A nanobody against a nuclear transport factor 2 family protein

The chemical problem at this site was to cover a mixed surface, where acidic helices lay beside nonpolar strand residues and polar loops, without stranding charges away from water. The target was a nuclear transport factor 2 family protein from Nocardiopsaceae, possibly a single domain of it, and the binder was a nanobody. All structures and outcomes were computed rather than measured, so every binding effect is a prediction.

Target: MTVEKEAGPRLDVDTLRHAVEDRDSEAMLSLFTEDAEYELINRNAPPGSPHALHGREEIGAAVRDVFSRDMTHELVSVVIEEDHAAYEELCTYPDGSRVLAIAMLDLTDGRIASCRTIEAWDE

Starting nanobody: EVQLVESGGGLVQAGGSLRLFCAASGFTVSDYNMAWLRQAPGKRREWVALIFTQGIANYADSVKDRFTISRDNAKNTVSLQMNSLKPEDTAIYFCARARGFRYTLWGQGTQVTVSS

Predicted starting complex, target first:
Amino acid sequence: MTVEKEAGPRLDVDTLRHAVEDRDSEAMLSLFTEDAEYELINRNAPPGSPHALHGREEIGAAVRDVFSRDMTHELVSVVIEEDHAAYEELCTYPDGSRVLAIAMLDLTDGRIASCRTIEAWDE
Amino acid sequence: EVQLVESGGGLVQAGGSLRLFCAASGFTVSDYNMAWLRQAPGKRREWVALIFTQGIANYADSVKDRFTISRDNAKNTVSLQMNSLKPEDTAIYFCARARGFRYTLWGQGTQVTVSS
Repeated sequence: MTVEKEAGPRLDVDTLRHAVEDRDSEAMLSLFTEDAEYELINRNAPPGSPHALHGREEIGAAVRDVFSRDMTHELVSVVIEEDHAAYEELCTYPDGSRVLAIAMLDLTDGRIASCRTIEAWDE
Repeated sequence: EVQLVESGGGLVQAGGSLRLFCAASGFTVSDYNMAWLRQAPGKRREWVALIFTQGIANYADSVKDRFTISRDNAKNTVSLQMNSLKPEDTAIYFCARARGFRYTLWGQGTQVTVSS
């Protein structure tokens, strides 16, 4: 019997940074649970009708699509707690246009069980 | 040079079906994510369905299991099969080309009206 309460698993920030900044789709997907839910909200998908991706297959399609593009990704900031996290990501296309995304994460055993992302881009 | 043209809209009774088509010129549809969006009277344009370059389809919850997006690479078209239509599906439907989930090329739209 342990004398002190042990902290549960936390989101692996090192893997998150690698996945985002090196565009490693498999590393990114390893952070999600099998049945994860992902919502993306932007000017074309309002909160009442978001882009909703269900499970690792759909999330994987989106991740592989984004990471296949010729753009840079920067993990600007991240906040980690035991049961949830948030991160900010800046993506820049070769033409200089940018996408800024902020994601709110709910975690199960240190893996992403749900993700809600809001993004905005240059016009 | 580069454009999208929607067709197939019309008036249909609730419970009916309709198939929309989107013809692309100036680019290959299979190289991009392609999507259908709709704009109901008095509302913002909102996402309905998207097909990723890999062929995986994704749907808004309100149309899941009723609508099917598909791609015909030989004809360079994208289509939306709409079944079990409801009056709430009444809208102008737009085809779009996307970078990720950012829609950067739009058609002029086609009207779908579902009567009760």

Numbering ran sequentially along each chain, not by an antibody scheme. Each step was made from the best design so far and compared with it.

The first step changed Gly100 to Leu in the binder's CDR3, and predicted binding was worse. The glycine had only grazed target Asp65 and Arg69, and with leucine the complex could not be modelled reliably. There may have been too little room for a bulky side chain. The starting design stayed.

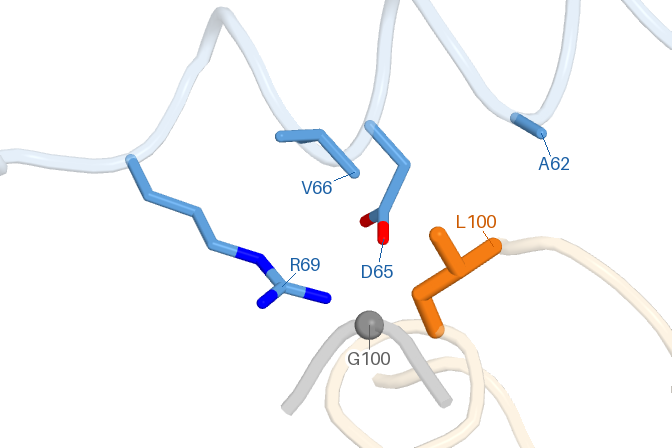
Gly100 to Leu near target Asp65, Val66 and Arg69, with the old side chain gray, the new one orange and target residues blue. Throughout, dashed lines are the polar contacts of just the one model drawn; the text goes by what most predictions agree on, which may be fewer bonds.

With Leu50 to Arg in CDR2, predicted affinity held steady. Arginine turned a glancing contact with target His51 into a hydrogen bond, but binder Tyr103 lost its own bond to His51, and binder Asn58 lost one to target Glu58. The gain and losses apparently cancelled, and leucine was retained.

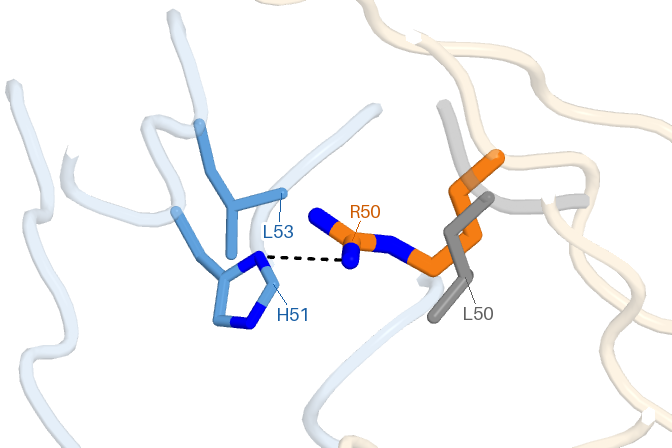
Leu50 to Arg beside target His51 and Leu53.

Under Gly100 to Ala, predicted binding was essentially unaffected. The methyl group brushed target Val66 as well as Asp65 and Arg69, while binder Arg99 came close to the like charge of Arg69. The position seemed to tolerate a small side chain without profiting from it, so glycine stayed.

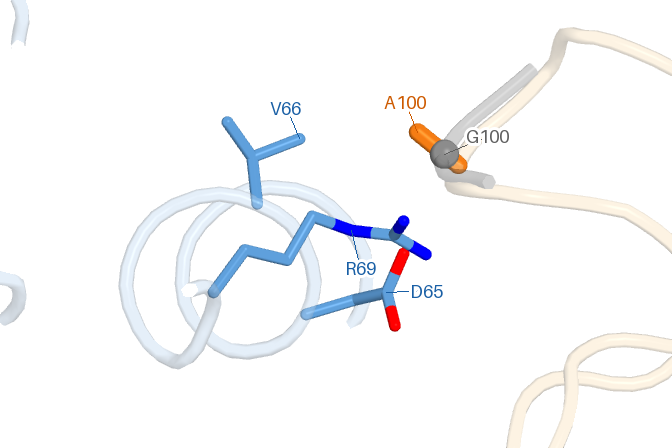
Gly100 to Ala beside target Asp65, Val66 and Arg69.

Changing Ile56 to Arg in CDR2 made no real difference to modelled binding. Arginine kept isoleucine's contacts with target Glu57 and Ala61 and added a salt bridge to Glu57. Ion pairs often barely repay the cost of shedding water, which may have been the case here. The mutation was set aside.

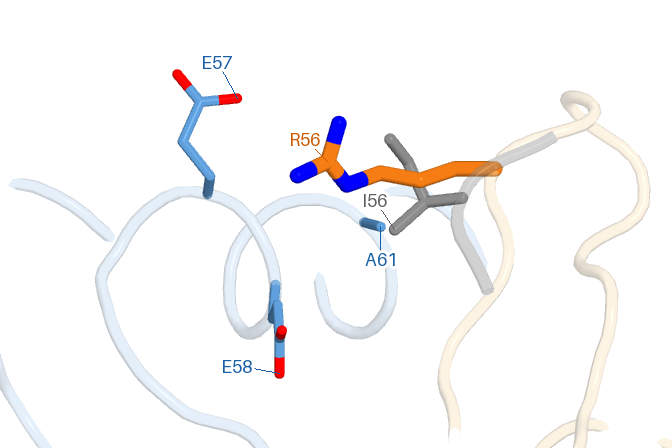
Ile56 to Arg beside target Glu57, Glu58 and Ala61.

When Ile56 went to Phe, predicted affinity rose. The ring lay against target Glu58 as well as Glu57 and Ala61, probably covering the nonpolar stems of the glutamates more broadly. In the binder's framework, Asp61 gained a hydrogen bond to target His54 and Lys64 a salt bridge to Glu58, although binder Trp47 and Asn58 each gave up an interaction. This became the best design so far.

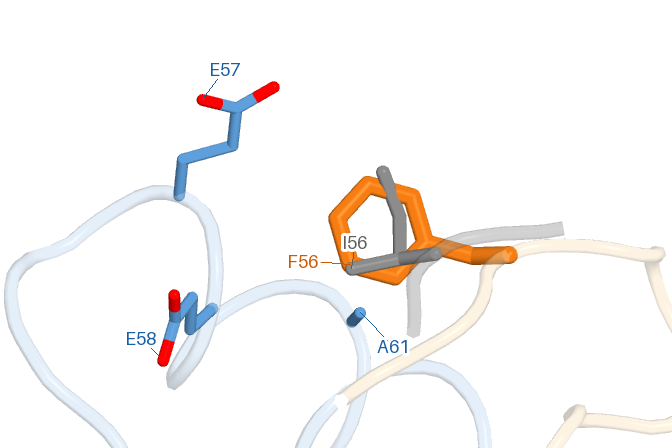
Ile56 to Phe beside target Glu57, Glu58 and Ala61.

Under Thr53 to Lys in CDR2 together with Arg102 to Met in CDR3, predicted binding was worse. Lysine merely traded a light touch on target Asp65 for one on Ser68. Methionine still leaned on target Trp121 but could not make arginine's hydrogen bond to the Asp122 backbone. Their effects could not be separated, and neither was kept.

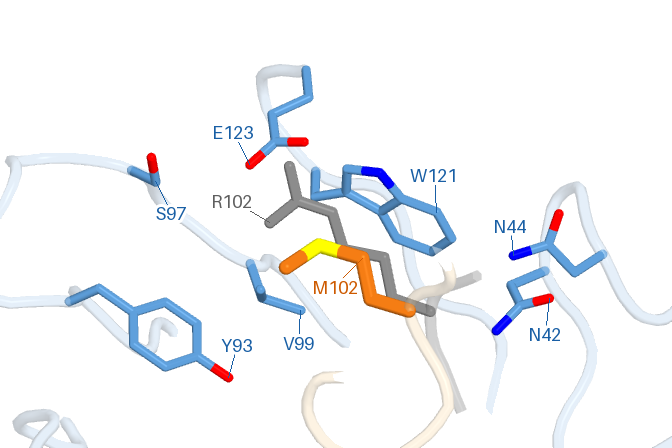
Arg102 to Met near target Tyr93, Val99 and Trp121.

Arg102 to Phe left the nanobody predicted to bind about as before. Phenylalanine also lacked the bond to target Asp122, yet rested against Trp121 and Glu123. That hydrogen bond therefore looked dispensable, at least with a ring to compensate. Arginine remained.

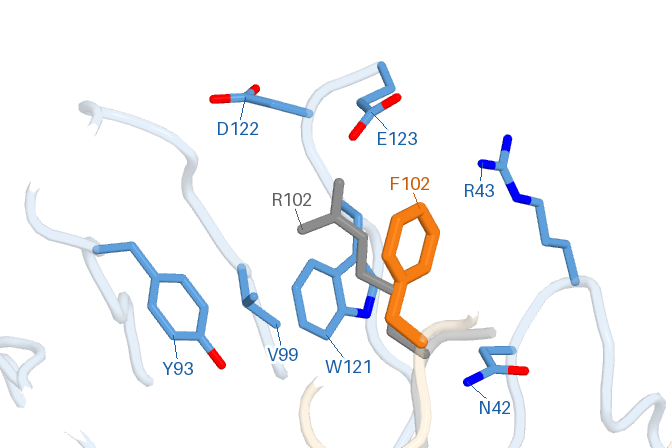
Arg102 to Phe near target Trp121, Asp122 and Glu123.

With Phe101 to Asp in CDR3, predicted affinity fell. The ring had nestled against target Leu40, His51 and Ala62. Aspartate lost those contacts and put its charge near target Glu119, while binder Tyr103 lost its bond to His51. A new backbone hydrogen bond to target Asn44 apparently could not offset the lost packing and the repulsion, and the mutation was dropped.

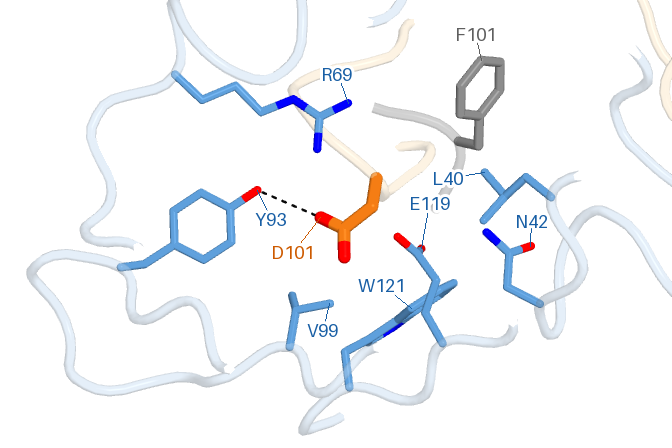
Phe101 to Asp near target Leu40, Asn42 and Glu119.

Under Phe52 to Tyr in CDR2 combined with Phe101 to His, modelled binding was worse. Tyrosine preserved the contacts with target Ala61, Ala62 and Asp65, whereas histidine held Leu40 and His51 but no longer reached Ala62. The smaller, more polar ring at 101 was the likelier cause, though neither mutation was tested alone. Both were discarded.

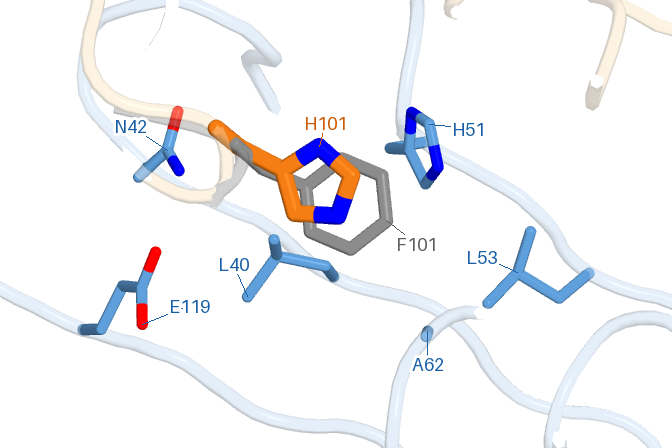
Phe101 to His near target Leu40, His51 and Ala62.

Changing Asn33 to His in CDR1 made predicted binding much worse. Asparagine had hydrogen bonded to target Asp65, and the variant gave no trustworthy arrangement of the two proteins. The rigid ring may have fitted poorly there, but no contacts were available to confirm it. Asparagine stayed.

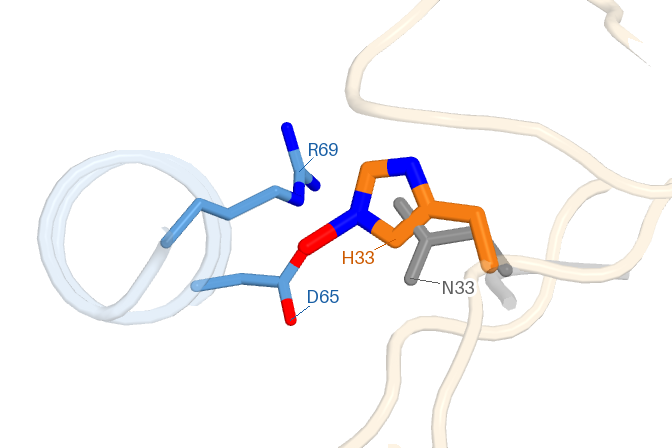
Asn33 to His near target Asp65 and Arg69.

When Phe101 went to Leu, predicted affinity dropped. Leucine kept target Leu40 and His51 but, like histidine, fell short of Ala62. Hydrophobicity alone seemed insufficient, and the side chain probably had to span the patch from strand to helix. Phenylalanine was retained.

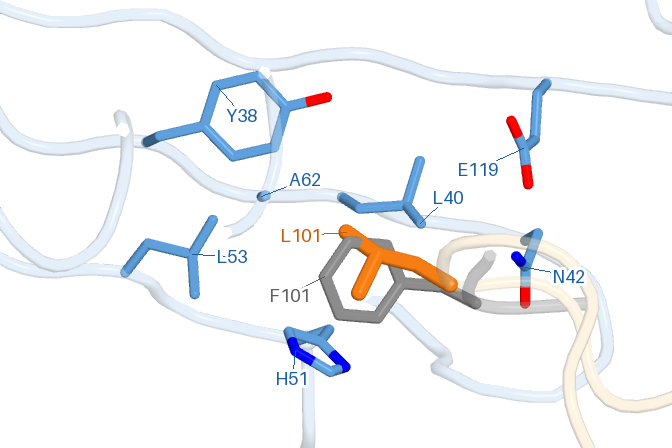
Phe101 to Leu near target Leu40, His51 and Ala62.

Under Phe52 to Leu, predicted binding was weaker. Of the ring's partners on the target helix, Ala61, Ala62 and Asp65, leucine kept only Ala61, and binder Asp61 parted from target His54. A broad, flat side chain appeared to suit this stretch of helix better, so phenylalanine stayed.

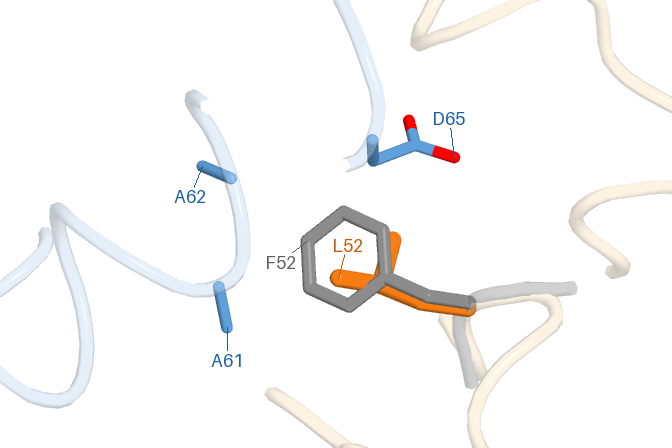
Phe52 to Leu beside target Ala61, Ala62 and Asp65.

Arg99 to Pro with Gly100 to Arg, both in CDR3, made the nanobody a far poorer predicted binder. Arg99 had rested on target Tyr93, and the variant could not be placed with any confidence. Proline may have distorted the loop, or arginine at 100 may have been crowded and repelled by target Arg69. Neither was carried forward.

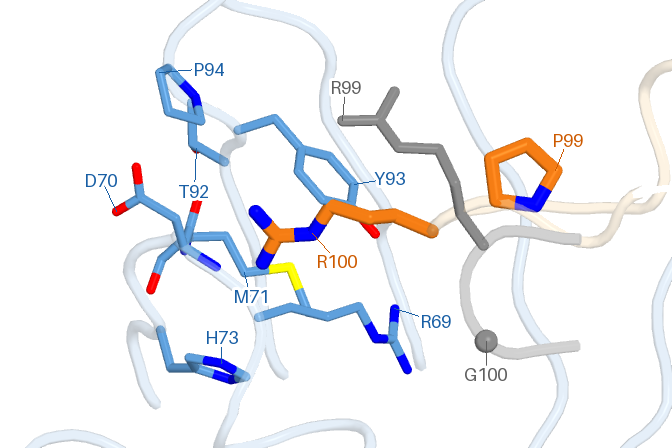
Arg99 to Pro and Gly100 to Arg, laid onto the earlier design's pose, near target Arg69, Met71 and Tyr93.

With Arg99 to Tyr, predicted affinity rose sharply. Tyrosine kept the contact with target Tyr93 and added Arg69, plausibly because an aromatic ring can lie against an arginine that another positive charge would repel. The whole nanobody shifted. Binder Asp31 and Tyr32 engaged Arg69 and binder Leu37 met target Asn44, while binder Phe52 and Phe56 lost target Asp65 and Glu57, respectively. This became the best design so far.

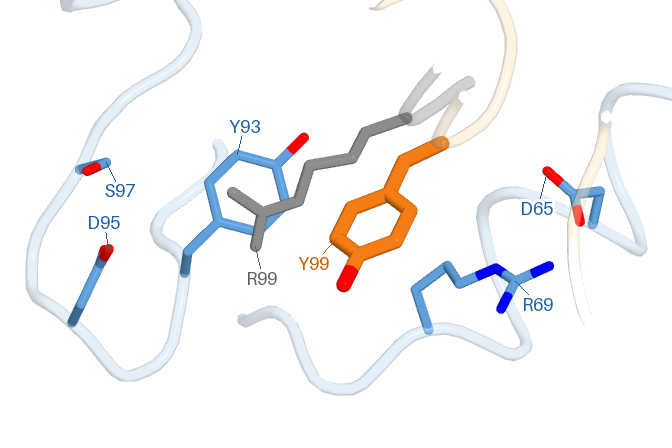
Arg99 to Tyr near target Asp65, Arg69 and Tyr93.

Under Asn33 to Ile together with Phe101 to Trp, predicted binding was better. Isoleucine replaced the hydrogen bond to target Asp65 with packing, so that bond was not essential in this setting. Tryptophan covered target Leu40, His51, Leu53 and Ala62, as phenylalanine did after the shift, but lost a backbone hydrogen bond to Asn42. Binder Tyr99 gained contact with target Met71 and hydrogen bonds to the Asp70 backbone and Tyr93. Neither mutation could be credited alone, and both entered the best design so far.

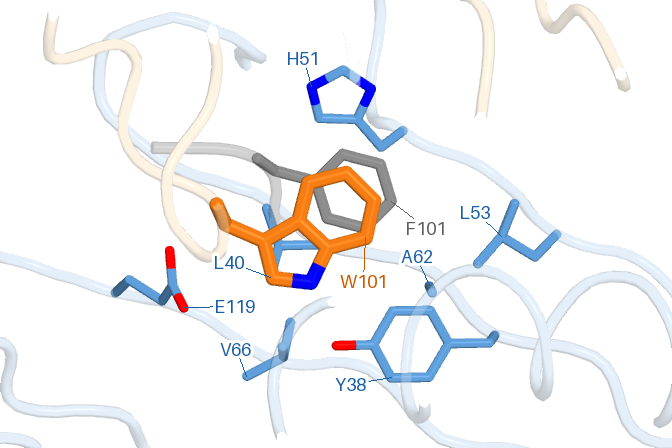
Phe101 to Trp near target Leu40, His51, Leu53 and Ala62.

Changing Tyr103 to Lys in CDR3 made predicted binding far worse. Tyrosine had lain against target Asn44 while hydrogen bonding to His51, and with lysine no dependable complex emerged. A flexible, charged chain presumably could not replace both the ring and its well-placed hydroxyl. Tyrosine stayed.

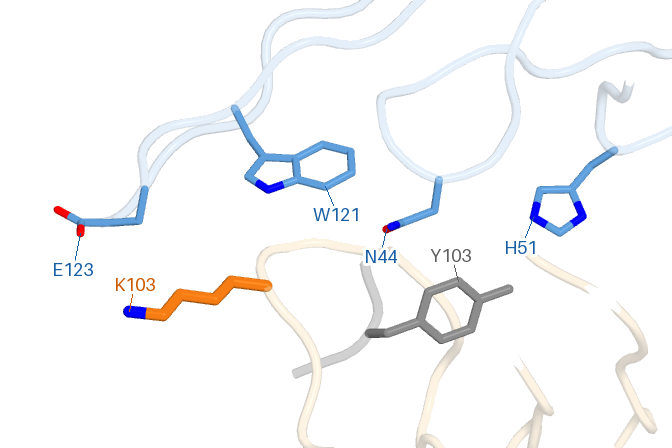
Tyr103 to Lys, laid onto the earlier design's pose, near target Asn44 and His51.

With Arg102 to Ile, predicted affinity was about level. Arginine by then lay across target Tyr93, Val99 and Trp121 and hydrogen bonded to Ser97. Isoleucine kept the packing without the bond, again suggesting that nonpolar contact mattered more here than charge. The mutation was not adopted.

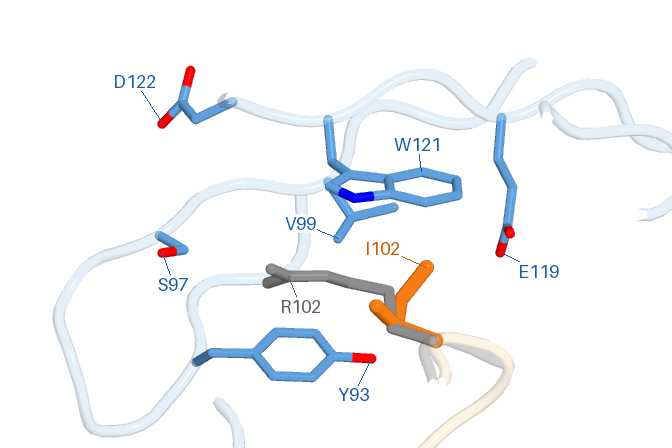
Arg102 to Ile near target Tyr93, Ser97, Val99 and Trp121.

The best design overall carried Asn33 to Ile, Ile56 to Phe, Arg99 to Tyr and Phe101 to Trp. It was predicted to bind far better than the starting nanobody, with a confidently modelled interface.

Final nanobody: EVQLVESGGGLVQAGGSLRLFCAASGFTVSDYIMAWLRQAPGKRREWVALIFTQGFANYADSVKDRFTISRDNAKNTVSLQMNSLKPEDTAIYFCARAYGWRYTLWGQGTQVTVSS

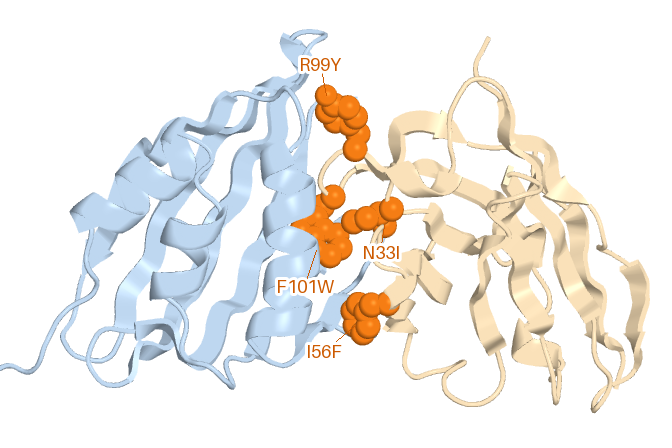
The whole final complex, with the target pale blue, the binder pale orange and the side chains that differ from the start as orange spheres.

The predictions favored aromatic side chains across this site. In CDR3, that meant tyrosine at binder position 99 against target Arg69, Met71 and Tyr93, a large ring at 101 spanning target Leu40, His51 and Ala62, and tyrosine at 103 against target Asn44 and His51. In CDR2, phenylalanines at 52 and 56 suited the target helix from Glu58 to Ala62, while framework Trp47 covered the target's loop leading to His51. Binder position 102 accepted arginine, phenylalanine or isoleucine against target Trp121, and 33 accepted asparagine or, alongside Trp101, isoleucine.

The models argued against bulk at binder position 100, histidine at 33, smaller side chains at 52 or 101, an acid near target Glu119 and lysine at 103. Arginines added at 50 or 56 brought new polar contacts but no predicted gain.